# Mutating a helical minibinder against a clostridial nucleotidyltransferase

The target, a predicted nucleotidyltransferase from Clostridia or one domain of it: MVAEAVKRRREKDERARQELLERVKEALAALSRRVPFSRTYIFGSLARPGSFVEGVSDVDVAFEGLAEEDFFSALAFLSSRLGVDVDAVRLEDLAGSYLAATVKKEGILWTREG

The starting minibinder, 91 residues long: MEEEERRRRKFIRAARILEEMRAAFLAAEANGGDPEEVRIAVGKADNAKEVLRELKDSGDDEEFEEVFDAAKRYFKRKIRRIEAKEEREKQ

Predicted complex (target, then binder):
Amino acid sequence: MVAEAVKRRREKDERARQELLERVKEALAALSRRVPFSRTYIFGSLARPGSFVEGVSDVDVAFEGLAEEDFFSALAFLSSRLGVDVDAVRLEDLAGSYLAATVKKEGILWTREG
Amino acid sequence: MEEEERRRRKFIRAARILEEMRAAFLAAEANGGDPEEVRIAVGKADNAKEVLRELKDSGDDEEFEEVFDAAKRYFKRKIRRIEAKEEREKQ
Repeated sequence: MVAEAVKRRREKDERARQELLERVKEALAALSRRVPFSRTYIFGSLARPGSFVEGVSDVDVAFEGLAEEDFFSALAFLSSRLGVDVDAVRLEDLAGSYLAATVKKEGILWTREG
Repeated sequence: MEEEERRRRKFIRAARILEEMRAAFLAAEANGGDPEEVRIAVGKADNAKEVLRELKDSGDDEEFEEVFDAAKRYFKRKIRRIEAKEEREKQ
């Protein structure tokens, strides 16, 4: 009974994770037509199967090649399109940090493909 | 002219809020917050103010509001994270 309820909740959260991940990729594609950047890593619980909790977990993205002056415009675009708050960072701002290493190691790489 | 004055007042209010957030980051550093995180956040607050000034000058009212809202949410989350980390390290 309790074990079944926990299992069912985990399965629901994992489906929500996969759906949101696809929406994030689509939002990044749309963003790439407005703002130049080289790469994006989707990281945090959204990038880890079994770690995402619907309605609680954040959307975490890291940009490579995004200009400083474009940062908040990109953040605003993603947040508005996704309907949720987005935690964004520029990898250039994190150089030498453990977070930068974790993002590159565990993140899901997204790039604009022609 | 009336539109320009309204935009100017909106920008002054936004800049004041960003300056308050900038000051909060500096206070967090004084209380043991990570200097690197604070320096990055202060730099982003200064950059946000510059972007908002440019949007005010170009008359991009909708984007001004979107950027300002995004910046406020970003800085509120960042301040909370720095302060929460401080508390754990003091205990």

The target site combined a hydrophobic helical face (F71, F72, L75 and A76) with acidic borders, E68 and D93 in one region and D58, D85 and D87 in another. The binder covered it with helices 2 and 3. All structures and binding effects described here were predicted, not measured. Each design was made from, and compared with, the best so far, called the parent.

## Design 1: I40→K + N47→K + A70→L + R81→N

In the starting binder, I40 grazed target D93, N47 lay against target E68, A70 rested on target L75 and A76, and R81 formed salt bridges with target D58 and D87. The design was a far poorer predicted binder and could not be placed reliably on the target. Lost charge pairing or crowding at binder position 70 may have contributed.

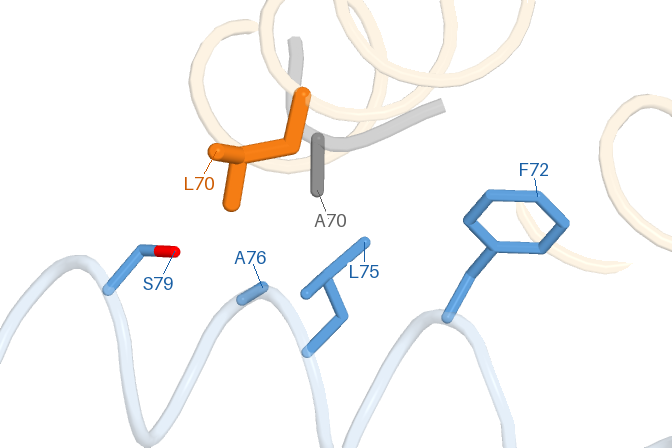
Binder A70→L, with the old side chain gray, the new one orange, and target F72, L75, A76 and S79 blue. Throughout, dashed lines are the polar contacts of just the one model drawn; the text follows the consensus of the predictions, so the two can differ.

## Design 2: A70→T + Y74→M

Both mutations lay on helix 3, where A70 touched target L75 and A76, and Y74 covered target F71, F72 and L75. The result was a poorer predicted binder. Both new residues kept the same partners, so contacts did not explain the decline, although threonine generally suits a helix less well than alanine.

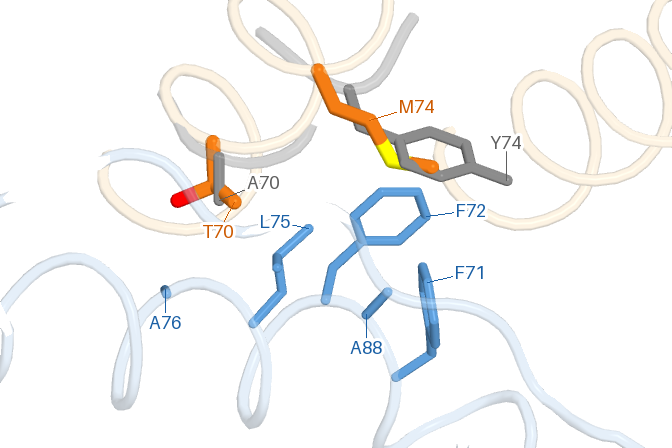
Binder Y74→M and A70→T beside target F71, F72, L75, A76 and A88.

## Design 3: A45→V + N47→Q + Y74→M + K76→E

Binder A45 and K76 had no stable target contacts, whereas N47 met target E68 and Y74 met target F71, F72 and L75. This combination was a better predicted binder and became the parent.

The longer Q47 hydrogen-bonded to target E68, and the flexible M74 fitted against target F71, L75 and D87. Binder V45 and E76 still lacked stable contacts. Elsewhere, binder R77 gained a salt bridge to target D58, while V51 lost its packing with target E69 and E63 its hydrogen bond to target S73. The new polar contacts may have helped, but no mutation was isolated, and Y74→M had also appeared in a poorer design.

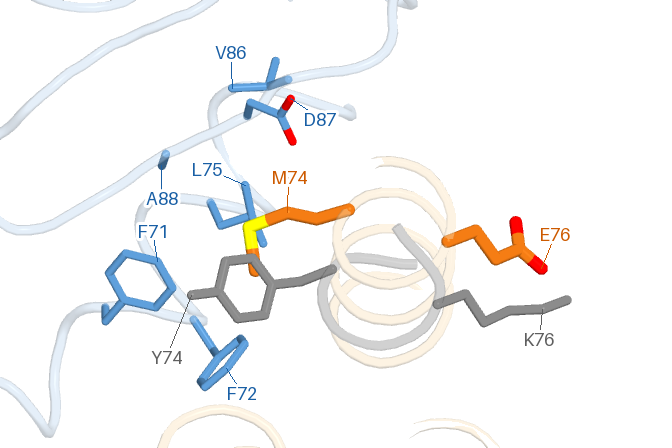
Binder Y74→M and K76→E with target F71, F72, L75 and V86 to A88.

## Design 4: E36→Q + V67→A + A71→K + K78→H

Binder V67 and A71 both pressed against target F72. Binder E36 only brushed target D93, as K78 did target D87 to V89. The mutations gave a much poorer predicted binder with no dependable binding mode. Putting a long, charged lysine against the phenyl ring while trimming the neighbouring valine probably spoiled the hydrophobic fit.

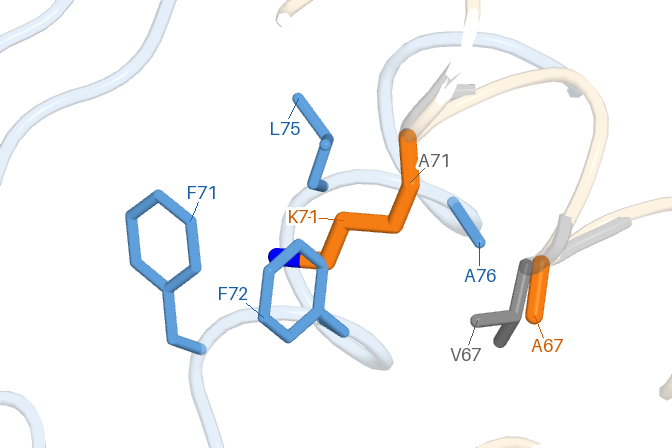
Binder A71→K and V67→A, overlaid on the parent's pose, with target F71, F72, L75 and A76.

## Design 5: Q47→S + V51→I + A70→D + R77→L

Binder Q47 hydrogen-bonded to target E68, V51 grazed target F72, and A70 sat on target L75 and A76. Binder R77 paired with target D58, D85 and D87 and bonded to the V86 backbone. A far poorer predicted binder resulted, its placement uncertain. Aspartate at position 70 was a likely cause, since burying a charge against nonpolar residues is costly.

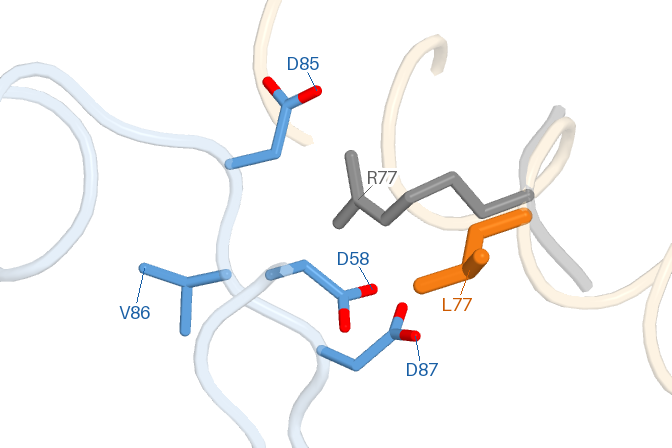
Binder R77→L, overlaid on the parent's pose, near target D58, D85, V86 and D87.

## Design 6: A48→I + A70→M

These binder alanines faced the hydrophobic helix, A48 at target F72 and A70 at target L75 and A76. Enlarging both made a much poorer predicted binder, for which no reliable complex emerged. The small methyl groups had probably allowed a close approach that the larger pair obstructed.

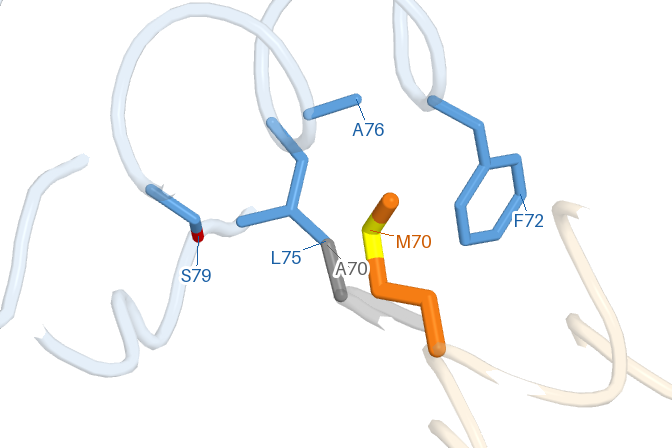
Binder A70→M beside target F72, L75, A76 and S79.

## Design 7: E63→Y + R77→A

On helix 3, E63 lightly touched target S73, and R77 engaged target D58, D85, D87 and the V86 backbone. The design was a far poorer predicted binder. Its Y63 hydrogen-bonded to target S73, but A77 scarcely reached target D58. The binder shifted, drawing K44 off target F71 and F72 and bringing L18 onto that F72. The mutations may have cost more in overall fit than the new bond returned.

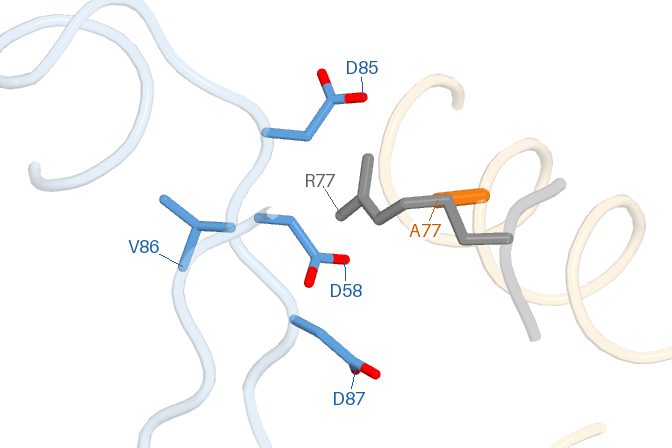
Binder R77→A with target D58, D85, V86 and D87.

## Design 8: E36→L + Q47→K + A71→L + R73→Y

In the parent, E36 skimmed target D93, Q47 bonded to target E68, A71 abutted target F72, and R73 formed a salt bridge with target D85. Replacing them yielded a much poorer predicted binder without a trustworthy pose. Leucine may have been too large at position 71, and tyrosine could not supply the positive charge of binder R73.

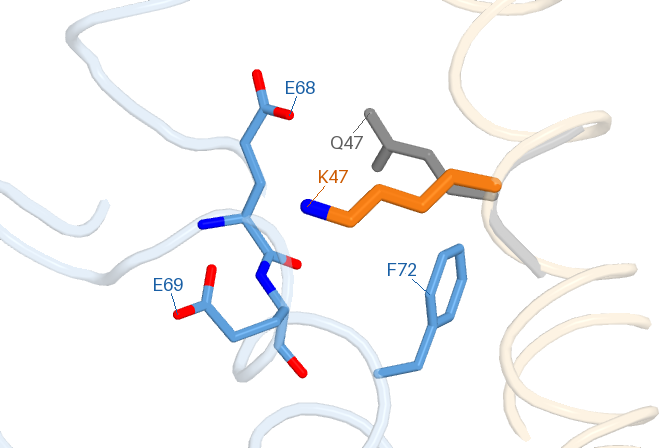
Binder Q47→K, superimposed on the parent's pose, near target E68, E69 and F72.

## Design 9: A48→M + A70→P + F75→P + R77→K

Binder A48 and F75 contacted target F72, A70 contacted target L75 and A76, and R77 reached target D58 and D85 to D87. This was a far poorer predicted binder, with no credible placement. Proline lacks the backbone amide hydrogen that a helix needs, so the prolines probably distorted helix 3.

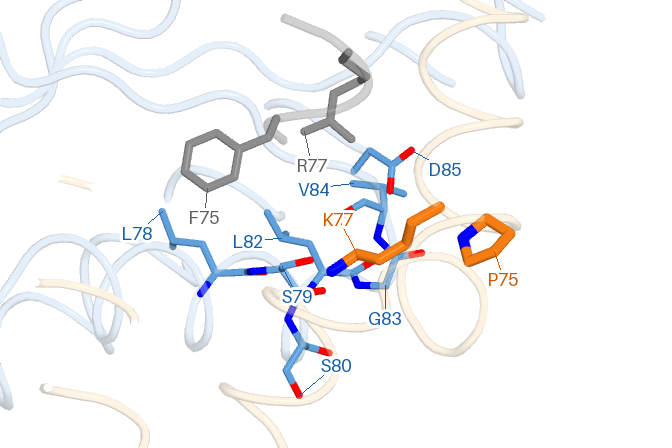
Binder R77→K and F75→P, overlaid on the parent's pose, with target residues including S79, V84 and D85.

## Design 10: I40→A + A71→E + R77→Q + K78→R

Binder I40 leaned on target D93 and A71 on target F72. Further along helix 3, R77 paired with target D58, D85 and D87, and K78 grazed target D87 to V89. The design proved a much poorer predicted binder, and its interface could not be defined. Glutamate at position 71 plausibly brought both bulk and charge against the aromatic ring.

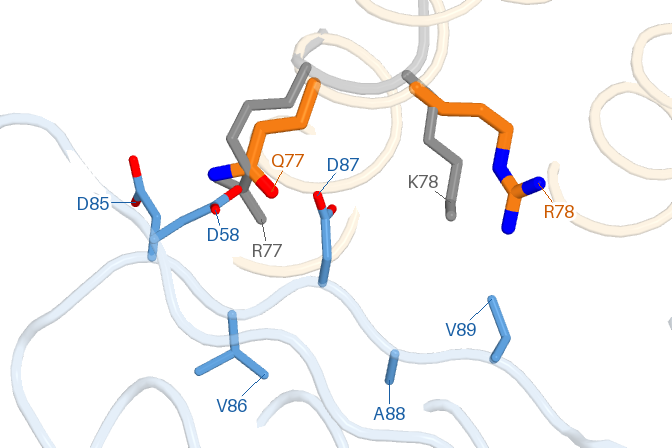
Binder R77→Q and K78→R, overlaid on the parent's pose, with target D58 and D85 to V89.

## Design 11: I40→M + V51→A + A70→L + F75→W

Binder I40 touched target D93, A70 touched target L75 and A76, and F75 and, marginally, V51 touched target F72. These hydrophobic exchanges produced a far poorer predicted binder that lacked a reliable pose. The combined bulk of leucine and tryptophan may have held helix 3 away from the target.

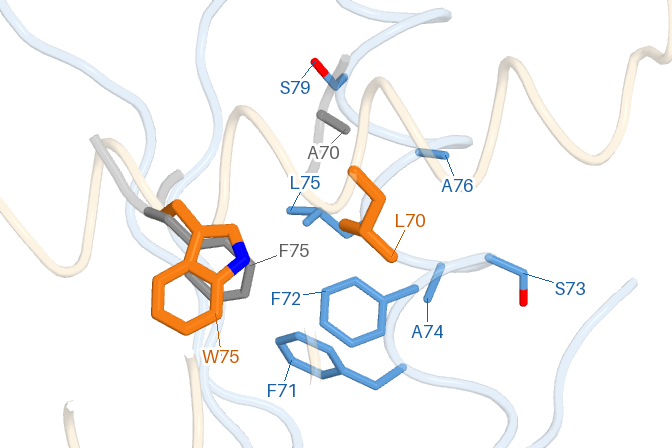
Binder A70→L and F75→W, superimposed on the parent's pose, with target F71 to A76 and S79.

## Design 12: K44→M + A70→I

On helix 2, K44 lay across target F71 and F72 and paired with target D93, close to the like charge of target R90. Binder A70 met target L75 and A76. The design was a poorer predicted binder.

Its M44 touched only target V89, while I70 kept the alanine's partners, showing that a larger residue could be accommodated there. Binder R77 lost target D58, and new packing elsewhere, including binder E36 on target S97, evidently did not compensate. Losing the polar link to target D93 may have mattered.

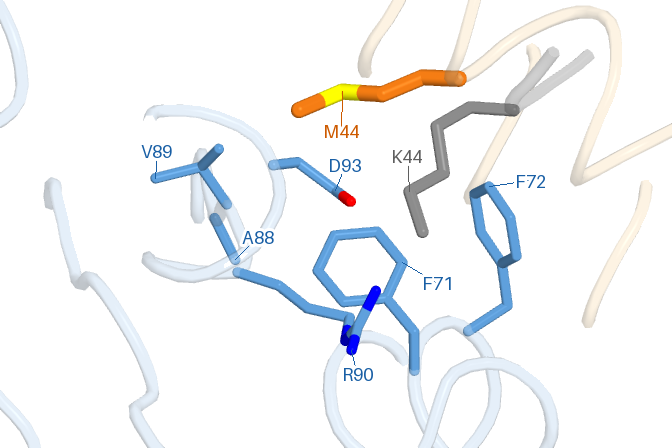
Binder K44→M among target F71, F72, V89, R90 and D93.

## Design 13: F75→Y + R77→L

Binder F75 rested against target F72, and R77 made salt bridges to target D58, D85 and D87. The design was about as good a predicted binder as the parent, which was retained.

Binder Y75 stayed on target F72, and L77 lay against target D58 and D87. Binder K44 left target F71 and F72, but L18 and R22 reached target F72, and R22 also paired with target E68. The R77 salt bridges were thus dispensable here, perhaps because the new contacts offset them.

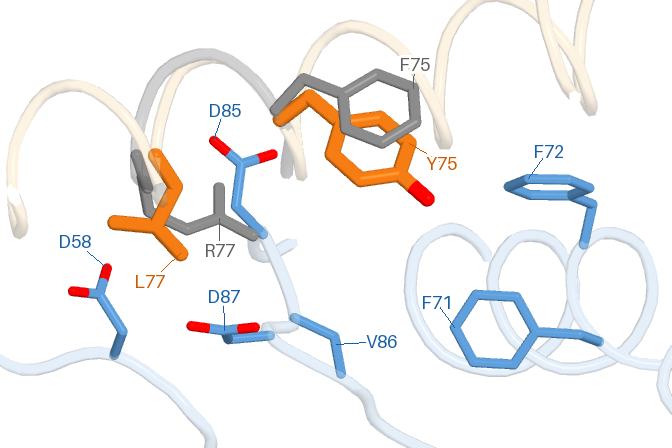
Binder R77→L and F75→Y with target D58, F71, F72 and D85 to D87.

## Design 14: F75→E + R77→F

The same binder residues changed, F75 at target F72 and R77 at the target's aspartate cluster. This pair made a far poorer predicted binder with no settled placement. Glutamate probably could not replace an aromatic ring against target F72, although the rigid phenylalanine at position 77 may also have interfered.

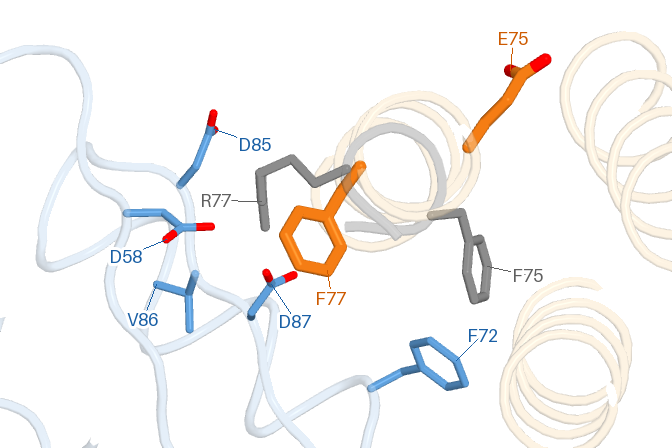
Binder R77→F and F75→E, overlaid on the parent's pose, with target D58, F72 and D85 to D87.

## Design 15: K44→Y + V67→I

Binder K44 spanned target F71, F72 and D93 near the positive target R90, while binder V67 touched target F72. A better predicted binder emerged and replaced the parent.

Its Y44 nestled against target F71, V89 and D93 and hydrogen-bonded to both D93 and the R90 backbone. Binder I67 remained on target F72. Hydrogen bonds also appeared from binder E63 to target S73 and from binder K78 to the target A88 backbone. Tyrosine plausibly combined packing with polar bonding while removing charge repulsion, but the larger isoleucine may have shared the credit.

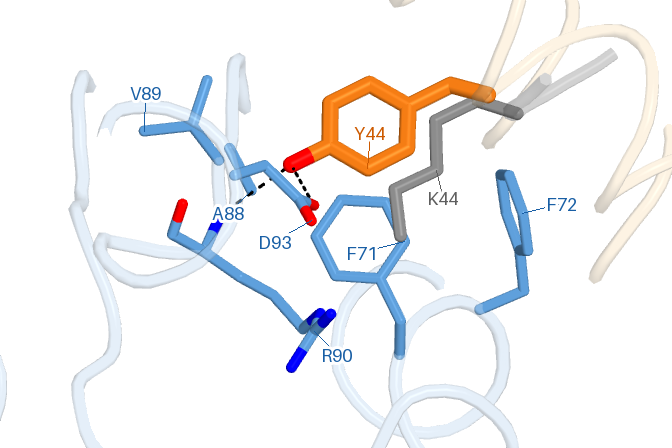
Binder K44→Y among target F71, F72, V89, R90 and D93.

## Design 16: E37→G + Y44→K + D60→R + E87→R

Binder E37 in helix 2, D60 in a loop and E87 in helix 3 had no stable target contacts, whereas Y44 engaged target F71, V89, R90 and D93. The design was a much poorer predicted binder. The restored K44 found no steady partner, and the binder shifted, separating I40 from target L94 and A48 from target F72. Losing tyrosine was a likely cause, though glycine could also have loosened helix 2.

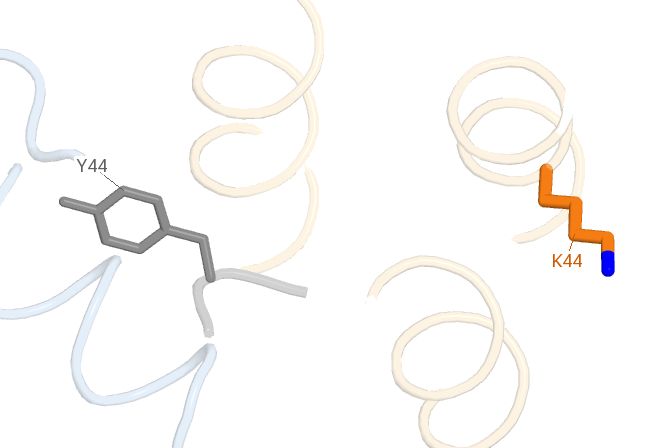
Binder Y44→K, with the parent overlaid on the new pose and no target residue near enough to draw.

## Design 17: R73→G + K78→N

Binder R73 formed a salt bridge with target D85, while K78 paired with target D87 and bonded to the A88 backbone. Their replacement gave a poorer predicted binder. Its G73 had no stable contact, N78 only brushed target D87, and R81 lost its salt bridge to target D60, although R77 regained the target V86 backbone. Weaker charge complementarity and a more flexible helix were both plausible reasons.

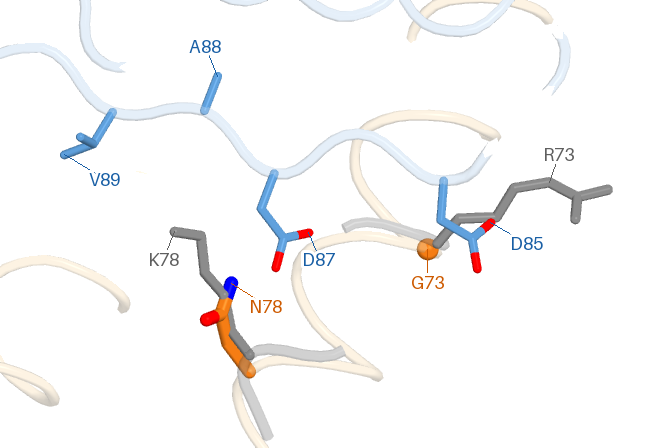
Binder K78→N and R73→G beside target D85, D87, A88 and V89.

## Design 18: A71→D + R81→M

Binder A71 sat against target F72, and R81 paired with target D58, D60 and D87. The outcome was a far poorer predicted binder that could not be positioned with confidence. The mutations probably mismatched both surfaces, offering charge to an aromatic ring and a nonpolar chain to aspartates.

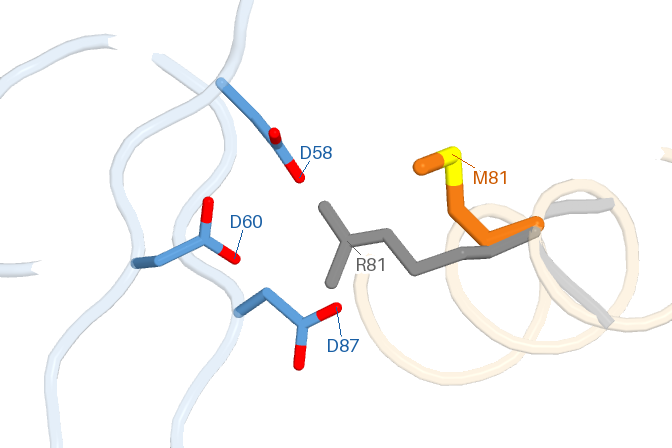
Binder R81→M, overlaid on the parent's pose, near target D58, D60 and D87.

## The final design: K44→Y + A45→V + N47→Q + V67→I + Y74→M + K76→E

Design 15, which also carried the mutations of design 3, was the best overall. It was a far better predicted binder than the starting design, and its interface was modelled with confidence.

Its sequence: MEEEERRRRKFIRAARILEEMRAAFLAAEANGGDPEEVRIAVGYVDQAKEVLRELKDSGDDEEFEEIFDAAKRMFERKIRRIEAKEEREKQ

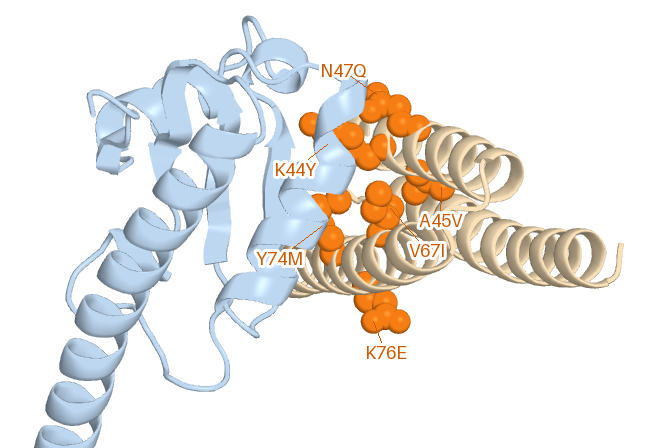
The final complex, with the target pale blue, the binder pale orange, and side chains that differ from the start as orange spheres.

## What the target wanted from a binder

The predictions favored a close, nonpolar fit around target F72, supplied by alanines at binder positions 48 and 71, isoleucine at 67 and an aromatic ring at 75. Binder A70 and M74 extended this surface over target L75, and I40 met target L94. At binder position 44, the favored design had tyrosine, which could pack with target F71 and V89 while hydrogen-bonding to target D93 and the R90 backbone.

Along helix 3, the predictions favored positive side chains, with binder R73, R77, K78 and R81 facing the target's cluster of D58, D60, D85 and D87. Leucine could, however, replace R77 when paired with F75→Y.

They disfavored designs with charge at binder positions 70, 71 or 75, larger replacements for the interface alanines, or proline or glycine in the contacting helices. Because every design carried several mutations, these preferences remained inferences from combinations.